User: What does this minibinder start from, and how does it sit on its target, a PIN domain-containing protein from Chloroflexota?
Target sequence: MPLYARNDICVDSRLKVFLDTSVLFSAVHSETEGARLILKLGEAGIISLWIGTWVLQEMQNVLDRKSPKSIGGFALLLDRAQIQVGEKPEMQILRQAQSMLDYLPDAQVLAEALIIKADYMVSFDREHLLVGNPQLSPLPFPVGTAGDFLVWYKERLTKEK
Starting binder: MEERLRELARRRRILRKLKRLYREWKKEVESGDDSEDRKIFLEILKLIIKKIEEWERRARERR

Predicted starting complex, target first:
Amino acid sequence: MPLYARNDICVDSRLKVFLDTSVLFSAVHSETEGARLILKLGEAGIISLWIGTWVLQEMQNVLDRKSPKSIGGFALLLDRAQIQVGEKPEMQILRQAQSMLDYLPDAQVLAEALIIKADYMVSFDREHLLVGNPQLSPLPFPVGTAGDFLVWYKERLTKEK
Amino acid sequence: MEERLRELARRRRILRKLKRLYREWKKEVESGDDSEDRKIFLEILKLIIKKIEEWERRARERR
């Protein structure tokens, strides 16, 4: 942590972008261009891509069921895009996640994004996080689709001076 | 002093990678379907390249 603050270079100050299973599945099977482009930003070292152990397990389960031949491609994708796997969230982080959503099955994935202190979470199919609920505690980062992230990141870079 | 030289080398390596990536993706945009996501991606690369070059310029002036 202190070493990063001393240098203040783009590698040390990279955005932490959390990806869920829907984004990984899309990228492995080339289903959306946005997901592929986000991975290219990670591969280039421009942003820091993250998943958690729950997302990793969920992806393995989905591939075993729907597309077992894609497991090799998934492993290559993780390596090339430099995707990091975060720590398992403690119970305190899990309870924090539960206070921010009204759909408990998303709590594990949200907690994984919280523990790595993500700057953005990308998802295609977690409606309760994408829409949100204004009566609940606010999320500390935006949630959007791959296309939403690309627009957001471009605007952020344009405003930074 | 030695830390500053390593930092400069790292920034130049990243800059070379980004410029190569920009040229490759620019060719794709020019030769294929011109998707909105690809255009935004190209703008992102262009903006980042510009920011790194500015950081290098300012680093020289602070010295």
């Amino acid at each position: 942590m202190p070493l990063y603050a001393r240098n203040d270079i783009c590698v040390d100050s990279r955005l932490k972008v959390f990806l869920d299973t829907s984004v990984l599945f899309s990228a492995v099977h080339s289903e959306t261009e946005g997901a592929r482009l986000i991975l290219k930003l990670g591969e280039a070292g421009i942003i820091s891509l993250w998943i958690g152990t729950w997302v990793l397990q969920e992806m393995q389960n989905v591939l075993d069921r729907k597309s077992p031949k894609s497991i090799g491609g998934f492993a290559l994708l993780l390596d090339r895009a430099q995707i990091q796997v975060g720590e398992k969230p403690e119970m305190q982080i899990l309870r924090q996640a539960q206070s921010m959503l009204d759909y408990l099955p998303d709590a594990q994935v949200l907690a994984e994004a919280l523990i790595i202190k993500a700057d953005y979470m990308v998802s295609f199919d977690r409606e309760h996080l994408l829409v949100g609920n204004p009566q609940l505690s606010p999320l500390p980062f935006p949630v959007g689709t791959a296309g939403d992230f690309l627009v957001w990141y471009k605007e952020r870079l344009t405003k930074e001076k | 002093m030695e830390e500053r030289l390593r930092e400069l080398a790292r920034r130049r390596r990243i800059l070379r990678k980004l410029k190569r990536l920009y040229r490759e993706w620019k060719k794709e945009v020019e030769s294929g379907d011109d998707s909105e996501d690809r255009k935004i991606f190209l703008e992102i690369l262009k903006l980042i390249i510009k920011k790194i070059e500015e950081w290098e310029r300012r680093a020289r002036e602070r010295r």

Reply: The structures and binding effects described here come from a prediction model, so they are plausible estimates, not measurements. The binder has two helices. On the first, Trp25 rests against target Arg36, Leu37 and Lys40, and Leu18 against target Ile46. On the second, Phe41 meets target Leu37, Lys40 and Leu41, while Ile40, Ile44, Leu47 and Ile48 line the target helix running from Leu150 to Leu157. Binder Lys51 hydrogen-bonds to the backbone of target Leu157 and Glu160.

User: What does the mutation E7M do?

Reply: Predicted affinity is about the same. Binder Glu7 lies against target Ile9, whereas methionine only grazes it, so the more hydrophobic side chain seems to find little to bury. The starting sequence remains the working design.

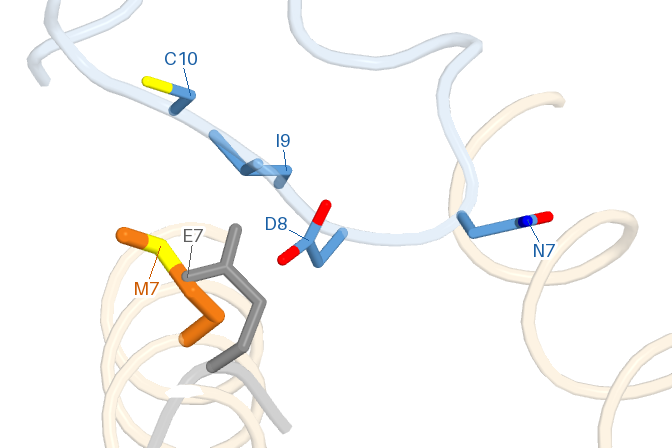
E7M near target Asp8 and Ile9, with the old side chain gray, the new one orange and target residues blue. These views use one predicted model apiece and draw its polar contacts as dashes; some don't hold up in repeat predictions, and the text doesn't count them.

User: What about F41I with I44V?

Reply: That is a large predicted loss, and both are dropped. Binder Phe41 covers target Leu37, Lys40 and Leu41, and Ile44 reaches target Leu150, Tyr153, Lys154 and Leu157. The candidate has no reliable placement, so its contacts are unknown. Shrinking both side chains may leave too little hydrophobic packing.

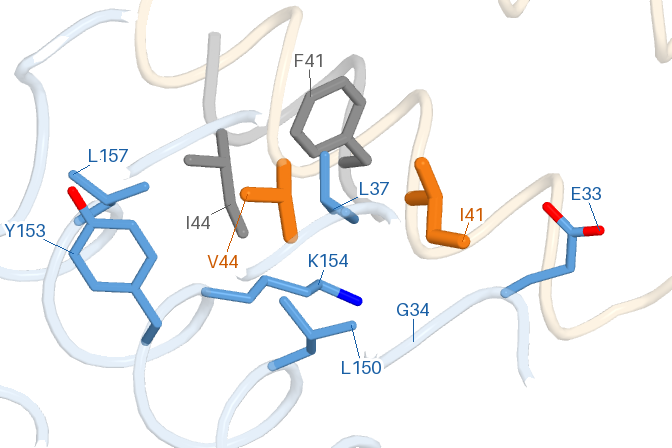
F41I and I44V with target Leu37, Leu150, Tyr153 and Lys154.

User: And E28R?

Reply: Predicted affinity is higher, and this candidate becomes the working design. Binder Glu28 forms a salt bridge with target Arg36, while arginine has no consistent partner. The contacts do not explain the gain, but that bridge appears dispensable.

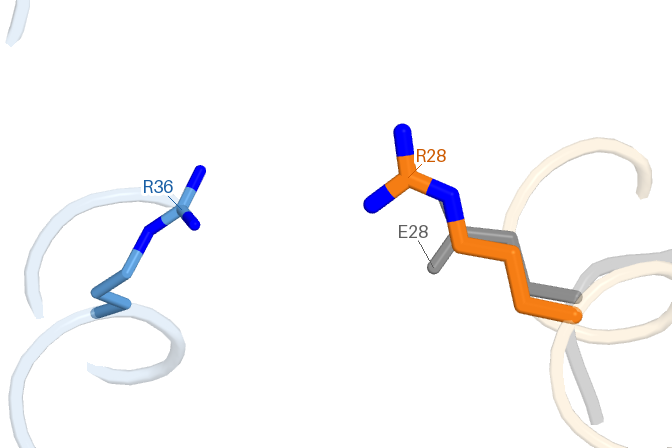
E28R beside target Arg36.

User: How do I14Y, W25D and I44W fare together?

Reply: Predicted affinity is much lower, so none is kept. Binder Ile14 brushes target Ala44 and Ile46, Trp25 leans on target Leu37, and Ile44 fits against the Leu150 helix. No trustworthy complex emerges afterward. Tryptophan could crowd position 44, and aspartate is a poor partner for leucine, but the effects cannot be separated.

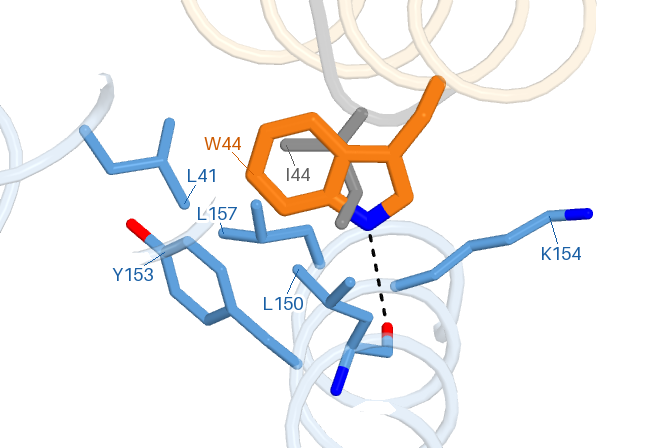
I44W among target Leu41, Leu150, Tyr153, Lys154 and Leu157.

User: Suppose F41I is paired with L47A?

Reply: The predicted loss is large again, and the working design stands. The pair removes the binder's ring beside target Leu37 and Leu41 and shortens Leu47, which touches target Leu157. The resulting placement is too uncertain to read, though thinner packing at both spots is a plausible cause.

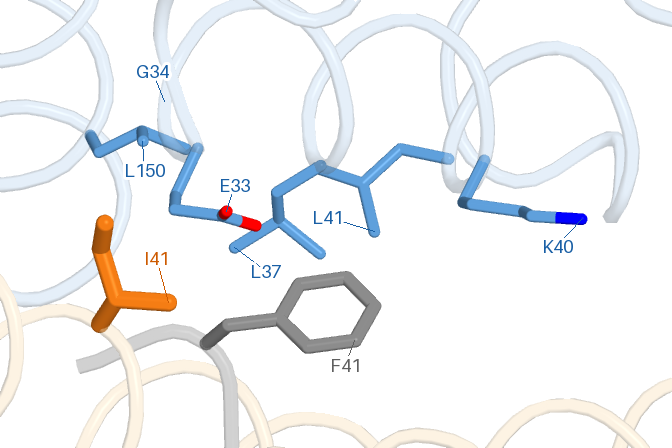
F41I facing target Leu37, Lys40 and Leu41.

User: What happens with F41A alone?

Reply: It gives a predicted loss and is set aside. Alanine still touches target Leu37 but no longer reaches Lys40 or Leu41. As a lone mutation, it suggests that the bulk of binder Phe41 helps by covering this patch.

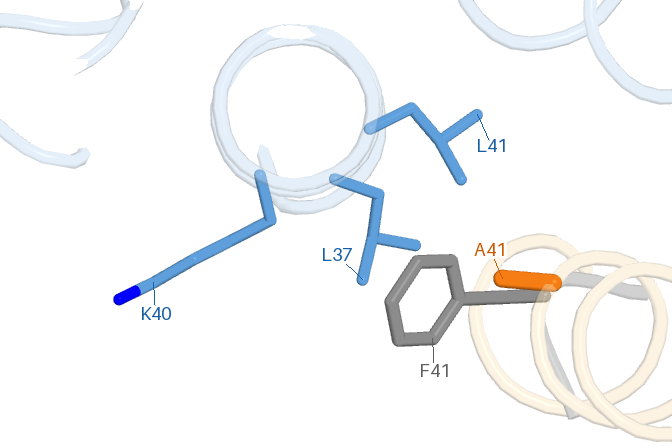
F41A opposite target Leu37, Lys40 and Leu41.

User: And F41M with I44V?

Reply: Predicted affinity falls sharply, and neither carries forward. The binder's phenylalanine by target Leu37 becomes a flexible chain, and its isoleucine by target Tyr153 loses a carbon. Both stay hydrophobic, yet the candidate finds no convincing position, leaving the cause unclear.

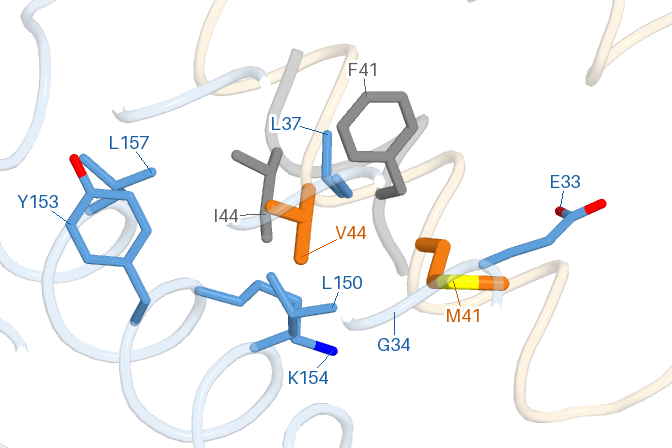
F41M and I44V with target Leu37, Leu150, Tyr153 and Lys154.

User: How about F41M with L47W?

Reply: This pair brings a large predicted loss and is discarded. Besides replacing binder Phe41, it puts a bulky ring where Leu47 meets target Leu157. Crowding is possible, but without a dependable model of the complex, neither mutation can be singled out.

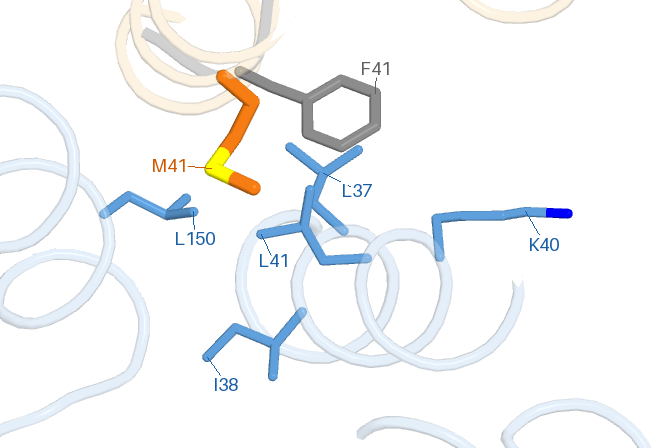
F41M, laid onto the earlier design's pose, near target Leu37, Lys40 and Leu41.

User: What comes of R38A and I40T?

Reply: There is a predicted gain, and both join the working design. Binder Arg38 gives up its salt bridge with target Glu33, leaving an alanine that skims Glu33 and Leu37. Threonine, branched like isoleucine, keeps the contacts with target Leu150, Val151 and Lys154. Binder Ser35 now hydrogen-bonds to target Glu33, and binder Asp37 settles against target Gly34. Smaller side chains may let this end sit closer, though the credit belongs to the pair.

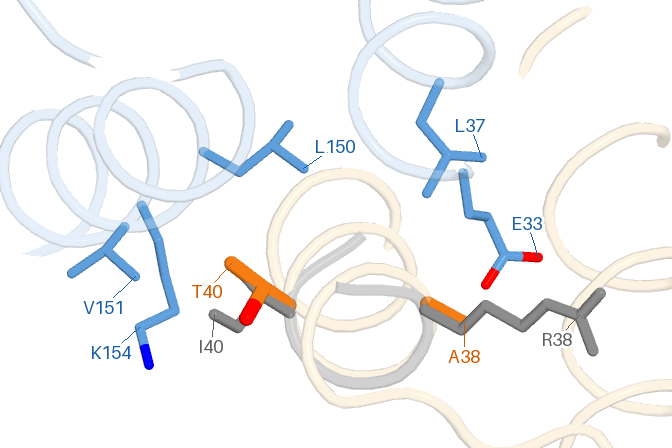
R38A and I40T with target Glu33, Leu37, Leu150, Val151 and Lys154.

User: What does L18Q do?

Reply: Predicted affinity is lower, so binder Leu18 stays. Glutamine still touches target Ile46, but a polar amide probably suits that hydrocarbon surface less well. Binder Lys17 also loses contact with target Ala44, and Trp25 with target Glu33.

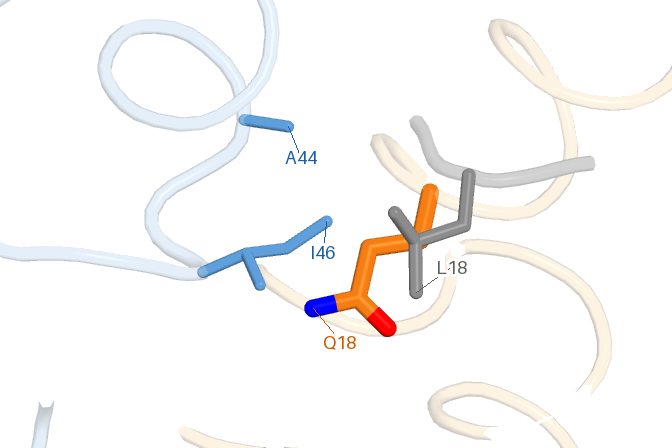
L18Q beside target Ala44 and Ile46.

User: And W25E with F41M?

Reply: Predicted affinity is essentially unchanged, as is the working design. Like the tryptophan, binder Glu25 touches target Leu37. It adds a salt bridge to target Arg36 but sits near the like-charged Glu33. Methionine keeps target Leu37 and Leu41 and lets go of Lys40, which binder Leu21 picks up. These exchanges may cancel out.

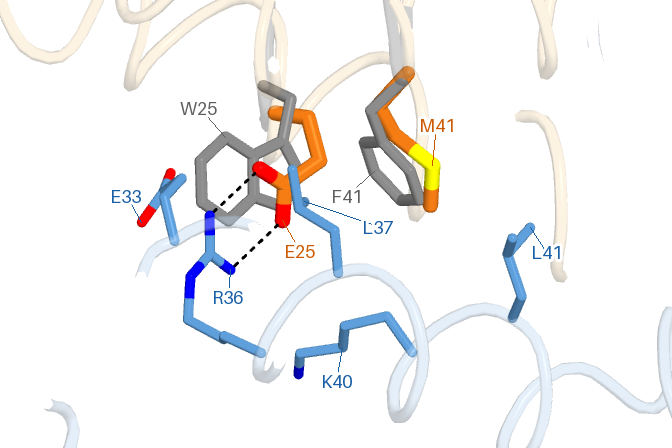
W25E and F41M with target Glu33, Arg36, Leu37, Lys40 and Leu41.

User: What if F41M comes with R62A?

Reply: The result is a predicted loss, and the candidate is dropped. Methionine again misses target Lys40, and binder Ser35 loses its hydrogen bond to target Glu33. Binder position 62 has no regular target contact with either side chain. Both losses also occur in the previous candidate, so they do not fully explain this outcome.

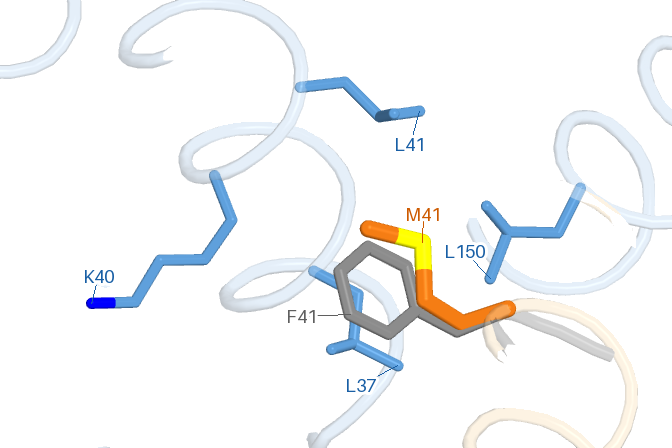
F41M near target Leu37, Lys40, Leu41 and Leu150.

User: How does the combination of W25E, I48K and R62A do?

Reply: Predicted affinity is higher, and all three enter the working design. Binder Glu25 pairs with target Arg36 and keeps Leu37, despite the nearby Glu33. Lys48 loses isoleucine's contact with target Tyr153 but retains Ile46 and Leu157, presumably through its hydrocarbon stem. Ala62 remains off the interface.

The first helix also engages further: binder Leu18 reaches target Ala44, Leu21 reaches target Lys40, and Arg20 forms a salt bridge with target Glu43. That may account for the gain, but no single mutation can claim it.

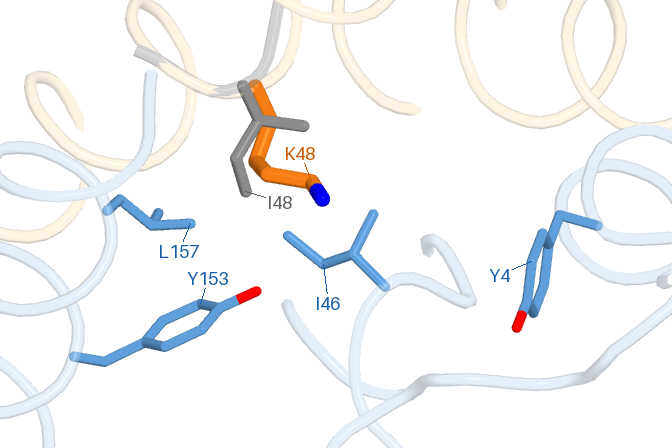
I48K beside target Ile46, Tyr153 and Leu157.

User: What about F41R?

Reply: Predicted affinity is far lower, so binder Phe41 is retained. Arginine touches target Glu33 and Leu37, abandoning Lys40 and Leu41, and the binder shifts. Its first helix loses contacts with target Ala44 and the salt bridge to target Glu43. A charged group seems ill suited to this leucine-lined patch.

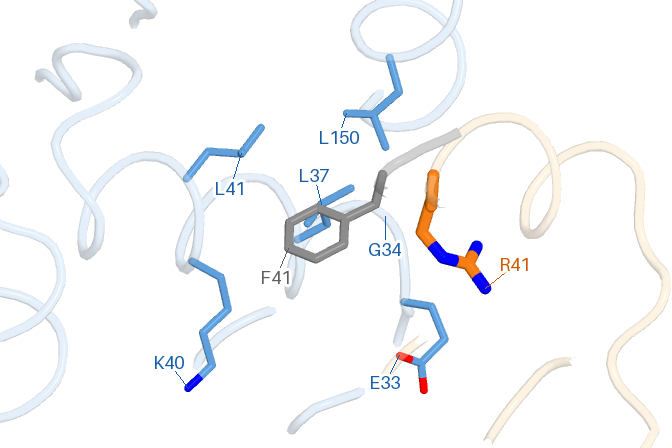
F41R with target Glu33, Leu37, Lys40 and Leu41.

User: What do F41M and I44V do on the current working design?

Reply: There is no appreciable predicted change, and they are not adopted. Methionine holds target Leu37 and Leu41 but not Lys40. Valine keeps target Tyr153 and Lys154 but falls short of Leu41 and Leu150. The same pair causes a large predicted loss earlier, so the intervening mutations seem to make the binder more tolerant of reduced packing.

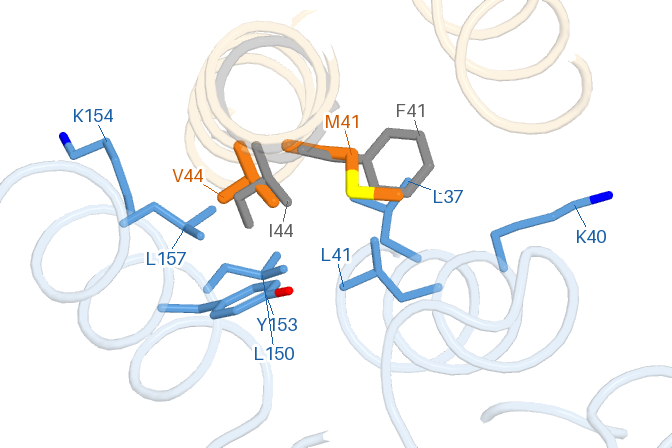
F41M and I44V with target Leu37, Leu41, Leu150, Tyr153 and Lys154.

User: And R11L, R28K and L45T together?

Reply: Predicted affinity stays about level, so the working design holds. Binder position 11 has no persistent target contact, and position 45 only brushes target Leu41, before and after. By now binder Arg28 forms a salt bridge with target Glu33 and lies against Arg36. Lysine loses both interactions while staying near Arg36's positive charge, suggesting that they matter little or are offset.

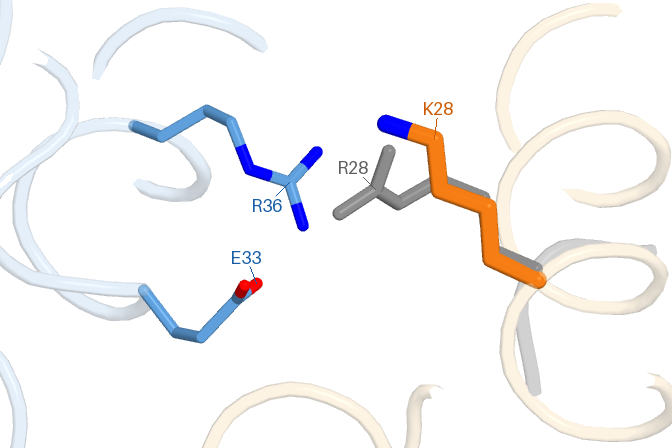
R28K near target Glu33 and Arg36.

User: What does F41M do by itself?

Reply: It is roughly neutral for predicted affinity and is not kept. Methionine preserves the contacts with target Leu37 and Leu41, while those with Lys40 and some along the binder's first helix lapse. In this background, a long hydrophobic side chain appears sufficient without a ring.

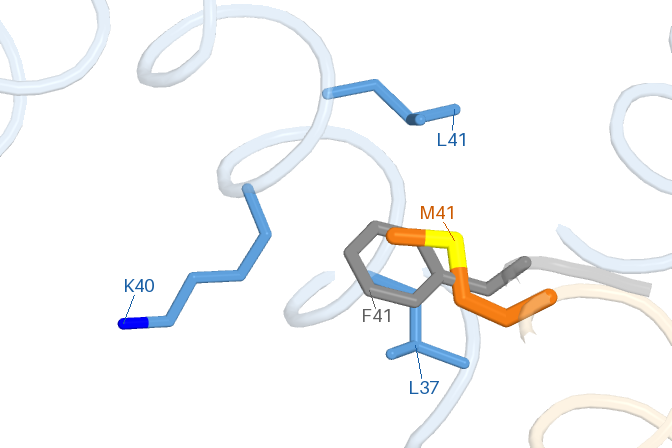
F41M against target Leu37, Lys40 and Leu41.

User: Which design comes out best overall?

Reply: The one carrying W25E, E28R, R38A, I40T, I48K and R62A. Its predicted affinity is much higher than the starting design's, and its interface is modelled with confidence.
Final binder: MEERLRELARRRRILRKLKRLYREEKKRVESGDDSEDAKTFLEILKLKIKKIEEWERRAREAR

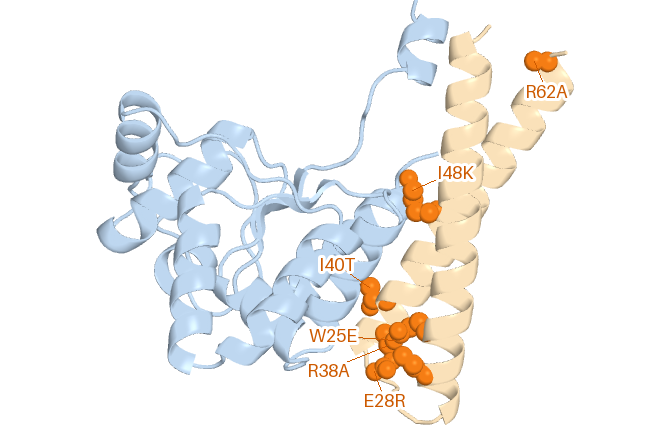
The whole final complex, with the target pale blue, the binder pale orange and side chains that differ from the start as orange spheres.

User: So what does this target want from a binder?

Reply: The predictions favor a hydrophobic center. Binder position 41 needs a sizable nonpolar side chain over target Leu37 and Leu41: phenylalanine is the safest, and methionine serves in some backgrounds. Ile44 spans target Leu41, Leu150, Tyr153 and Lys154, Leu47 meets target Leu157, and leucine is preferred to glutamine at position 18, against target Ile46.

Around that center, polar residues fit. The favored design has Glu25 paired with target Arg36, Arg20 with target Glu43, Thr40 against target Leu150 and Lys48 along target Ile46, with a small alanine at 38, although none of these is tested alone. Arginine is favored over glutamate at 28, and a salt bridge is no guarantee of a predicted gain.

The predictions argue against alanine or arginine at 41. They also urge caution about changing 41 together with 44 or 47, or putting tryptophan at either of those positions, though that evidence comes only from combined mutations.